# Tuning an antibody Fv against a restriction endonuclease

The starting design was an antibody Fv modelled against a restriction endonuclease from Pseudomonadota. Every structure and binding effect described here was inferred by computation, not observed.

Target sequence: MPKKNTNARYRTEAFERQNGRCIYCDAQMWLGGALAQRAFGEAHGIRPRAARAFKATAEHLVPRQNGGRTDRDNIAAACRLCNMRRHRRKWQLTPEQFRAHVQRRLAAGRWR

Starting design: VH: EVQLVQSGAEVKKPGASVKVSCKASGYTFTSSNMYWVRQAPGQGLEWIGEIVVSFGSTNFNEKFKSRATLTVDTSTSTAYLELSSLRSEDTAVYYCARKDLDTYWGQGTLVTVSS VL: DIQMTQSPSSLSASVGDRVTITCKASQNILDRLAWFQQKPGKAPKGLIRSAKYLQSGVPSRFSGSGSGTDFTLTISSLQPEDFATYYCQQIFRIPLTFGQGTKVEIK

Modelled complex:
């Protein structure tokens, strides 16, 4: 069975291959602790608390509750906001459908 | 071994379109993004856009967005750049680049636009 | 768009020299920077990702440093195969712009 830190490793790899951008909203994300959060806030002109939404998370493309496994092909990097909103839905969209949804909402100014 | 093999050189007239192919091998095609970059003779590198191969979604430099189309064919592991309404300023070597942790580049495709 | 400015535009150096190339971003880009090497008539080759991490197969004489707006590529002991043009690229915000390049020539 994969170790817990395998999940974080795949997220970090995905983060780097995605140039630190969320697979859904394309916003720049951050990894690390409070120093990284503050640095991100400074770079984007937002408060550190507002930067929390942009923390990179391990995004299971097929969710665990639907049989998704923790492997390199199933883990992308998504910001905390997109990850939470996708997985709070009663009926989850596919990654492609969710990206299209997020992009429509962003174009309308109604995602963040 | 990661390889990106691009289609051959093209000569086009102003107003025409060009479609450059980039055939990938040696890795899982859908696990990476594909960049497109161009380099005019004697000039630096200019980013055109990218395609998220697994989703088929694209992001563009606004300079090219109205004229450029990026597509993939996962059955042949091939990415395509199509650039329309060509002008002499579009004369350049066009590169595909596979973005994973490491970046690997195709050999380039010279597109010459002349009357 | 984020402008990337490299310094110097060109330099002459001898085998064995320490070479330093700088790249300045027009705004804070955190560590979202890559370095590439390009020889005449060839495709670019990746050197460094995320400001400081060497790509696989890149010799350890190459190193990168910096964050925010100021970044440095260093070649600790220049080799004959290192005469090339070097580009930085920011990967912080679309369009993913390149610096204008730094040509390293044999003295």

Numbering is sequential along each chain. The Fv sat over the target's helix around Glu16 and Arg17 and the following loop, where heavy-chain Tyr35 and Lys99 hydrogen-bonded to Asn19. Heavy-chain Glu50 and Asp100 formed salt bridges with target Arg21 and Arg17, and light-chain Arg32 formed one with Glu16. On the flanks, heavy-chain Phe55 rested on target Ile23, Pro95, Glu96 and Arg99, and light-chain Leu30 on Ala39, Phe40 and Ala43.

## Light-chain Arg49 to Ile and Ser50 to Asp

Given these mutations, the binder was predicted to bind far less readily. Framework Arg49 had grazed target Glu16, and Ser50 in CDR-L2 had hydrogen-bonded to it. No reliable complex emerged, but removing a positive charge and adding a negative one beside a glutamate plausibly caused repulsion.

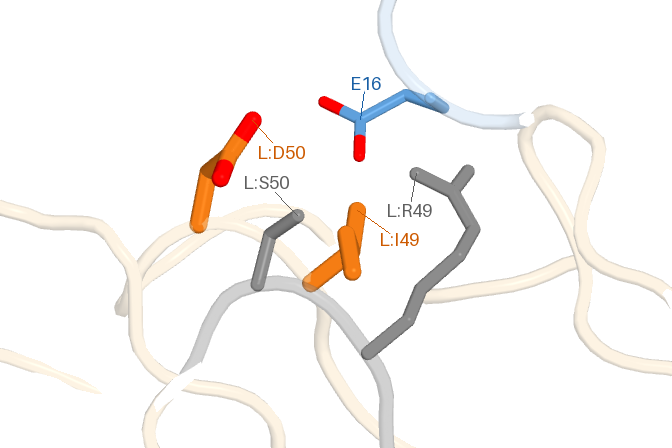
Light-chain Arg49 to Ile and Ser50 to Asp near target Glu16, with old side chains gray, new ones orange and target residues blue. These views use one predicted model apiece and draw its polar contacts as dashes; a bond that most other predictions lack is treated as absent in the text.

## Light-chain Phe92 to Tyr and Arg93 to His

Under this CDR-L3 pair, the modelled interface became neither stronger nor weaker. Tyr92 kept phenylalanine's packing on target Gln28 and His44 and added hydrogen bonds to both, while His93 lost arginine's faint contact with His44. Light-chain Arg32 gave up its Glu16 salt bridge, perhaps offsetting the gains.

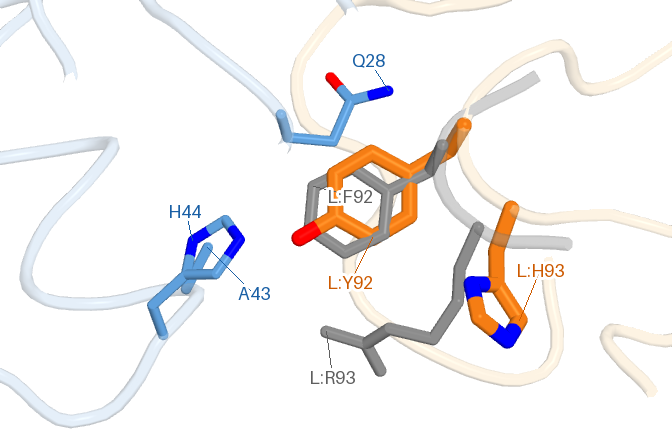
Light-chain Phe92 to Tyr and Arg93 to His with target Gln28, Ala43 and His44.

## Heavy-chain Tyr35 to Phe and light-chain Phe92 to Tyr

With both mutations, predicted affinity held roughly steady. Removing the hydroxyl at position 35 in CDR-H1 cost a hydrogen bond to target Asn19, while adding one at position 92 supplied a bond to His44. The two may have cancelled.

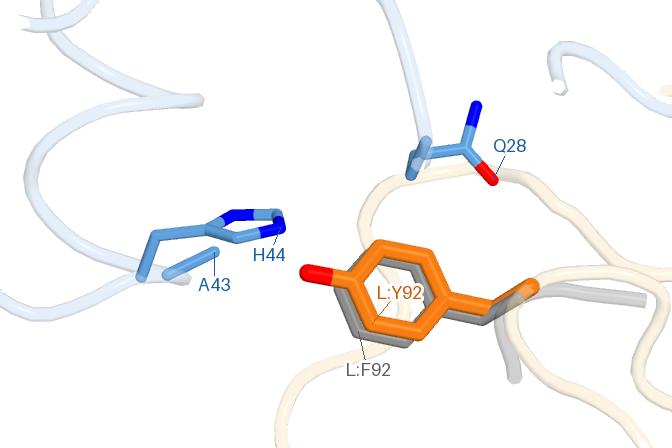
Light-chain Phe92 to Tyr with target Gln28, Ala43 and His44.

## Heavy-chain Ser57 to Arg and Lys99 to Val, light-chain Ile91 to Thr and Phe92 to Leu

These four mutations sharply lowered predicted affinity. No dependable binding position was found, so explanations rest on the old contacts. Ser57 in CDR-H2 had hydrogen-bonded to target Arg99, which another arginine might repel. Valine could not reproduce Lys99's hydrogen bonds, and the light-chain mutations shrank side chains that had lain against target Asn19, Gln28 and His44.

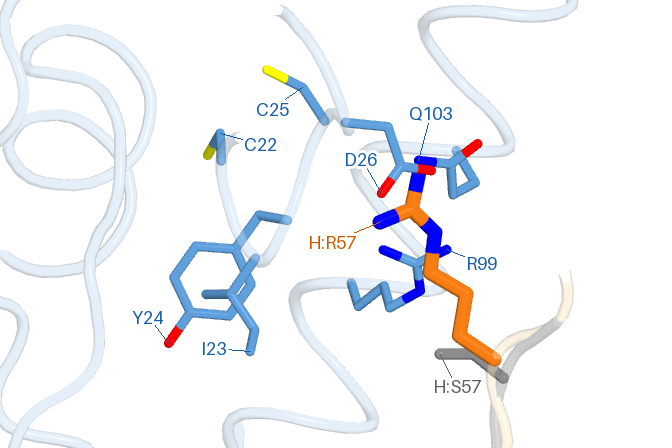
Heavy-chain Ser57 to Arg, overlaid on the earlier design's pose, with target residues including Ile23, Asp26 and Arg99.

## Heavy-chain Tyr35 to Phe and Lys99 to Arg

In this variant, the computed interaction was preserved. Arginine in CDR-H3 kept lysine's hydrogen bond to target Asn19 but lost the one to Glu16's backbone. Phe35 could not bond to Asn19, but heavy-chain Glu50 now did, possibly compensating.

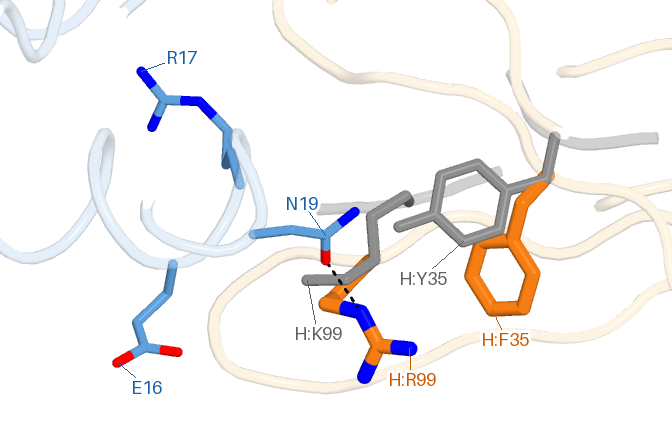
Heavy-chain Lys99 to Arg and Tyr35 to Phe with target Glu16, Arg17 and Asn19.

## Heavy-chain Lys99 to Thr and light-chain Phe92 to Leu

Predicted binding after these mutations was reduced. Threonine, probably too short to replace lysine, only brushed target Glu16 and Arg17. Leu92 made a backbone hydrogen bond to Gln28 but lacked the ring's packing. Heavy-chain Tyr35 and Asp100 also lost their bonds to Asn19 and Arg17.

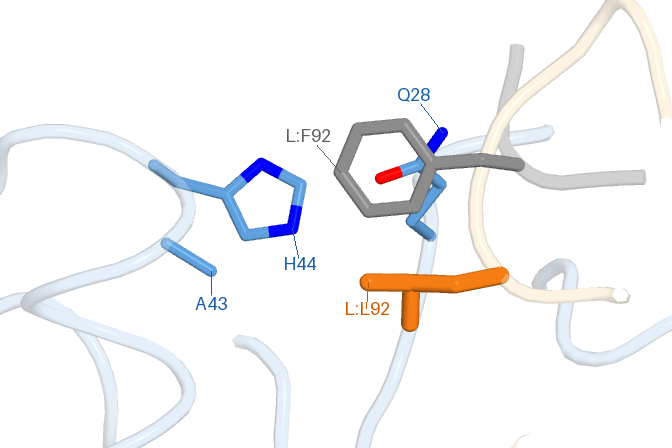
Light-chain Phe92 to Leu with target Gln28, Ala43 and His44.

## Heavy-chain Tyr35 to Phe, light-chain Phe92 to Tyr, Arg93 to His and Ile94 to Tyr

Carrying all four, the binder was predicted to bind more readily, and this became the best design so far. Tyr92 hydrogen-bonded to target His44 and, through its backbone, to Arg21 and Gln28. His93 also bonded to Gln28, and Tyr94 replaced isoleucine against Arg21. Heavy-chain Glu50 traded its Arg21 salt bridge for a hydrogen bond to Asn19, which Phe35 had released. Only Tyr94 was previously untried, but the gain may have needed the combination.

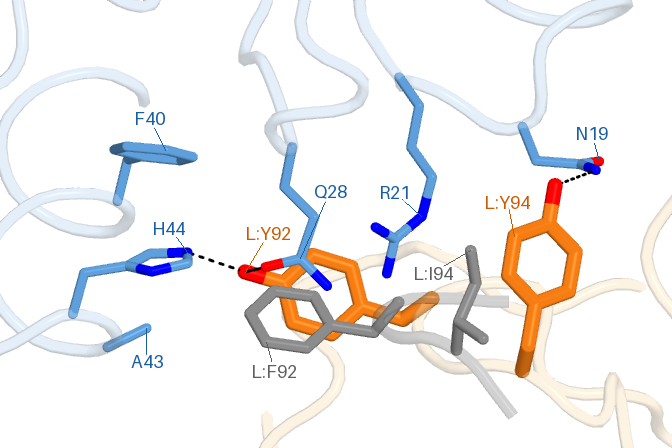
Light-chain Phe92 to Tyr and Ile94 to Tyr with target residues including Asn19, Arg21, Gln28 and His44.

## Heavy-chain Ser31 to Arg and Asp100 to Gly

Under this pair, the modelled interface grew stronger, and both mutations were carried forward. Arg31 in CDR-H1 kept serine's backbone hydrogen bond to target Arg17 and, despite lying near that like charge, reached Ile75's backbone. Gly100 in CDR-H3 surrendered a salt bridge with Arg17 but removed a negative charge near Glu13. Heavy-chain Asn33 gained a backbone bond to Arg17 and packing on Gln18, suggesting a closer fit.

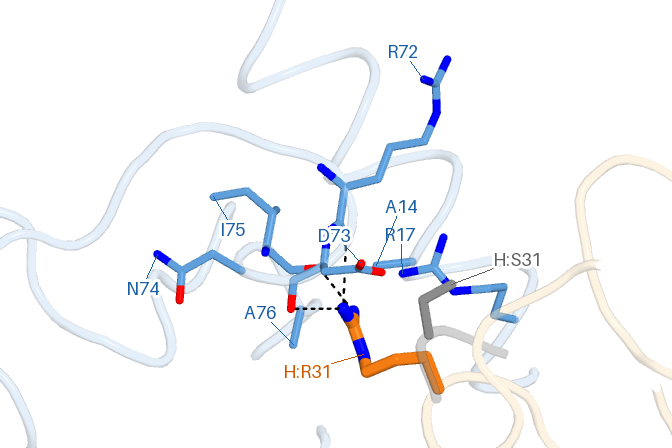
Heavy-chain Ser31 to Arg with target residues including Arg17, Asp73 and Ile75.

## Heavy-chain Asn33 to Tyr and Arg98 to Tyr

With these two tyrosines, predicted affinity fell. Tyr33 still lay against target Gln18 but lost the backbone bond to Arg17, and heavy-chain Ser32 lost its packing there. Position 98 only skimmed Arg17 before and after. The added bulk may have displaced CDR-H1.

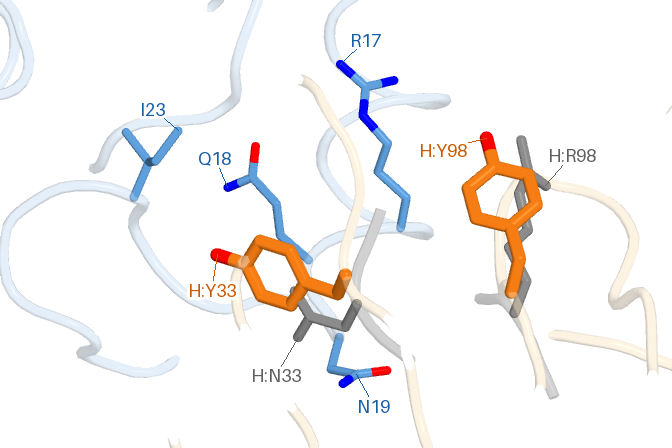
Heavy-chain Asn33 to Tyr and Arg98 to Tyr with target Arg17, Gln18, Asn19 and Ile23.

## Heavy-chain Phe55 to Tyr and light-chain Ser50 to Tyr

This pair lowered predicted affinity greatly. Tyr55 in CDR-H2 kept contact with target Arg99 but not Glu96. Tyr50 leaned on Phe15 and Glu16 in place of serine's hydrogen bond to Glu16. Heavy-chain Ser32 and Asn33 lost packing too, so a larger side chain may have shifted the Fv.

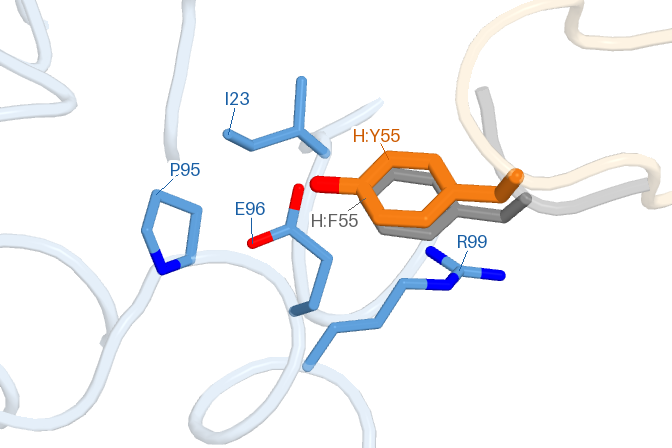
Heavy-chain Phe55 to Tyr with target Ile23, Pro95, Glu96 and Arg99.

## Heavy-chain Val52 to Asn and Val53 to Pro

In this variant, the computed interaction was strengthened, making it the best design so far. Neither CDR-H2 position steadily touched the target before or after, so contacts do not explain the gain. Proline restricts backbone motion and might have steadied the loop.

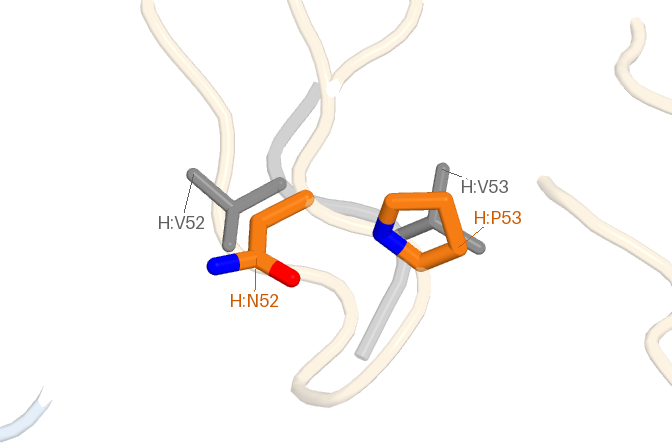
Heavy-chain Val52 to Asn and Val53 to Pro, with no target residue close enough to draw.

## Heavy-chain Ser32 to Tyr and light-chain Asn28 to Glu

Modelled binding declined after these mutations. Tyr32 sat against target Arg17 as serine had, and Glu28 in CDR-L1 remained at the fringe of Ala43. The cost may have been indirect, since light-chain Ile91 and Tyr94 lost hydrogen bonds they had by then formed to Asn19.

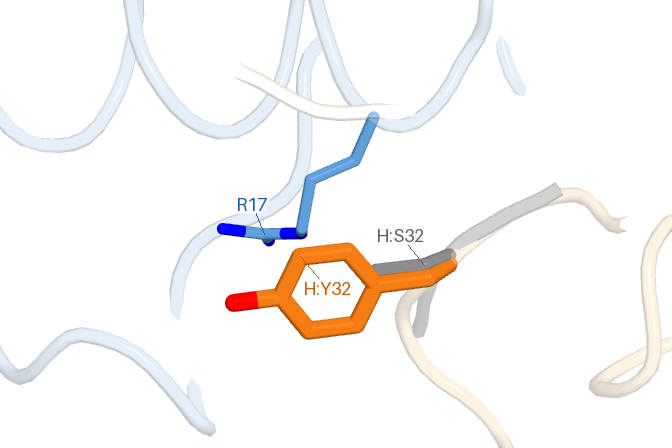
Heavy-chain Ser32 to Tyr with target Arg17.

## Heavy-chain Gly100 to Asn and light-chain Ile91 to Thr

With this pair, the binder was expected to bind less readily. Asn100 made only glancing contacts along the target helix, and Thr91 lost isoleucine's backbone bond to Asn19. Heavy-chain Asn33 lost the contacts gained when Gly100 arrived, hinting that a side chain at position 100 hindered close approach.

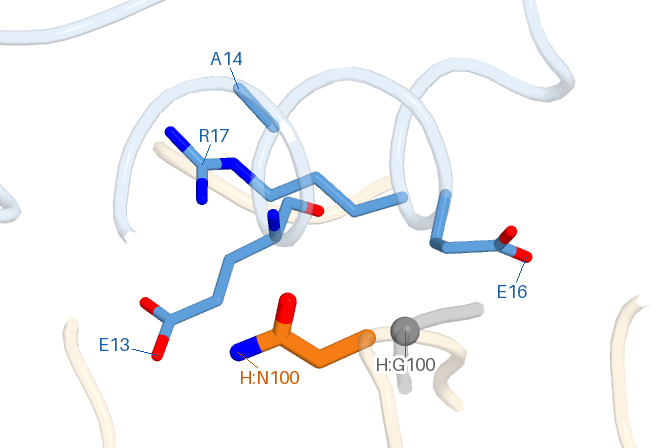
Heavy-chain Gly100 to Asn with target Glu13, Ala14, Glu16 and Arg17.

## Heavy-chain Thr28 to Arg and light-chain Leu96 to Ser

Under these mutations, predicted interface strength was essentially unchanged. Arg28 in CDR-H1 replaced threonine's hydrogen bond to target Asp73 with a salt bridge, while Ser96 lost leucine's slight contact with Asn19. Salt bridges exposed to water often add little, which might apply here.

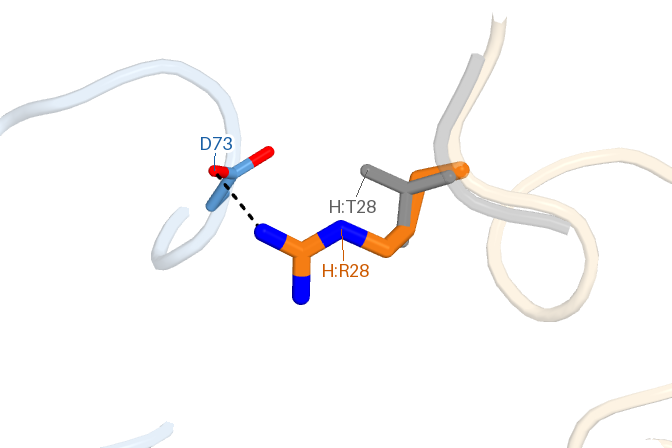
Heavy-chain Thr28 to Arg with target Asp73.

## Heavy-chain Ser57 to Phe and Leu101 to Thr, light-chain Leu30 to Tyr and Tyr94 to Thr

With these four mutations, predicted affinity fell steeply, and no trustworthy complex was obtained. Ser57 had been peripheral, but Leu101 had covered target Glu13 and Glu16, Leu30 had fitted against Ala39, Phe40 and Ala43, and Tyr94 had engaged Asn19 and Arg21. Altering several packing sites together was probably too disruptive.

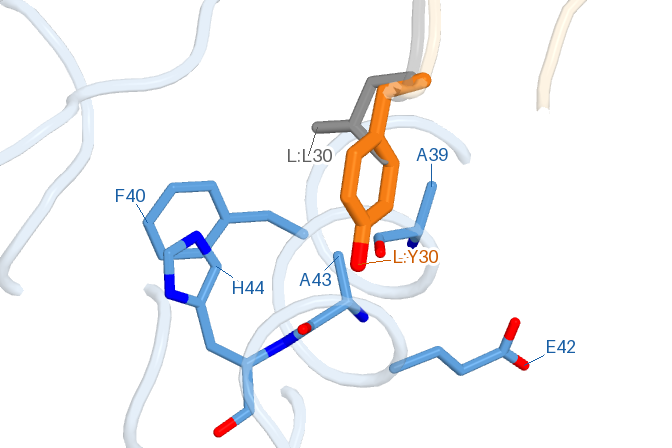
Light-chain Leu30 to Tyr, overlaid on the earlier design's pose, with target residues including Ala39, Phe40 and Ala43.

## Heavy-chain Glu50 to Ser and Phe55 to Asp

This CDR-H2 pair greatly lowered predicted affinity and left the binding position uncertain. Glu50 had only lightly touched target Asn19, whereas Phe55 had rested on Glu96 and Arg99. Aspartate would remove that aromatic surface and might repel Glu96.

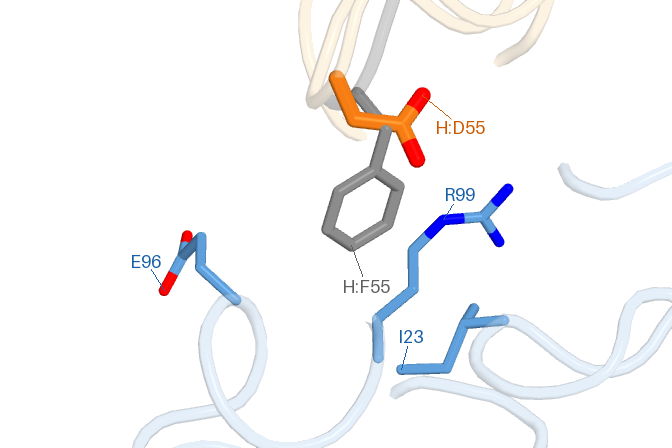
Heavy-chain Phe55 to Asp, overlaid on the earlier design's pose, with target Ile23, Glu96 and Arg99.

## What the predictions favor

The best design overall combined heavy-chain Arg31, Phe35, Asn52, Pro53 and Gly100 with light-chain Tyr92, His93 and Tyr94. It was predicted to bind far better than the start, with a confidently modelled interface.

Final design: VH: EVQLVQSGAEVKKPGASVKVSCKASGYTFTRSNMFWVRQAPGQGLEWIGEINPSFGSTNFNEKFKSRATLTVDTSTSTAYLELSSLRSEDTAVYYCARKGLDTYWGQGTLVTVSS VL: DIQMTQSPSSLSASVGDRVTITCKASQNILDRLAWFQQKPGKAPKGLIRSAKYLQSGVPSRFSGSGSGTDFTLTISSLQPEDFATYYCQQIYHYPLTFGQGTKVEIK

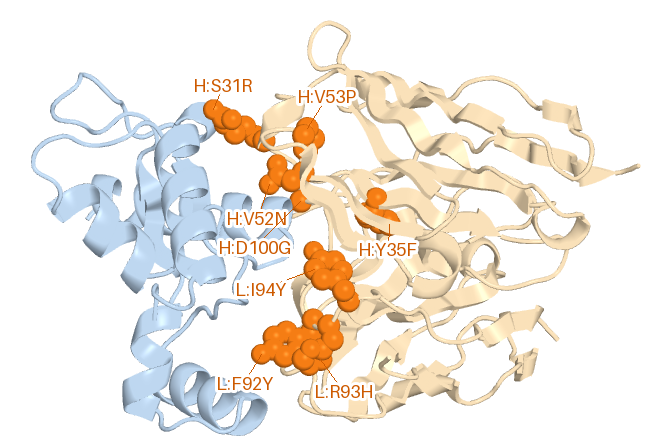
The final complex, with the target pale blue, the binder pale orange and side chains that differ from the start as orange spheres.

Because mutations came in groups, preferences at single positions remain inferences. At the centre, the predictions favor hydrogen bonds to target Asn19 from a long, basic side chain at heavy-chain 99, from light-chain Tyr94 and from the light-chain Ile91 backbone. Target Glu16 suits positive or small polar partners: light-chain Arg32, Arg49 and Ser50. Around Arg17, the models prefer a close backbone fit from heavy-chain Arg31 and Asn33, with small residues at 32 and 100.

Around that core, they favor light-chain Tyr92 against Gln28 and His44, threonine or arginine at heavy-chain 28 facing Asp73, and hydrophobic packing from heavy-chain Phe55 and Leu101 and light-chain Leu30. Heavy-chain Asn52 with Pro53 is favored even without direct contact.

The predictions argue against negative charge near target Glu16 or Glu96, extra bulk at heavy-chain 32, 33 and 100 or light-chain 50, shortening heavy-chain 99, and replacing heavy-chain Phe55.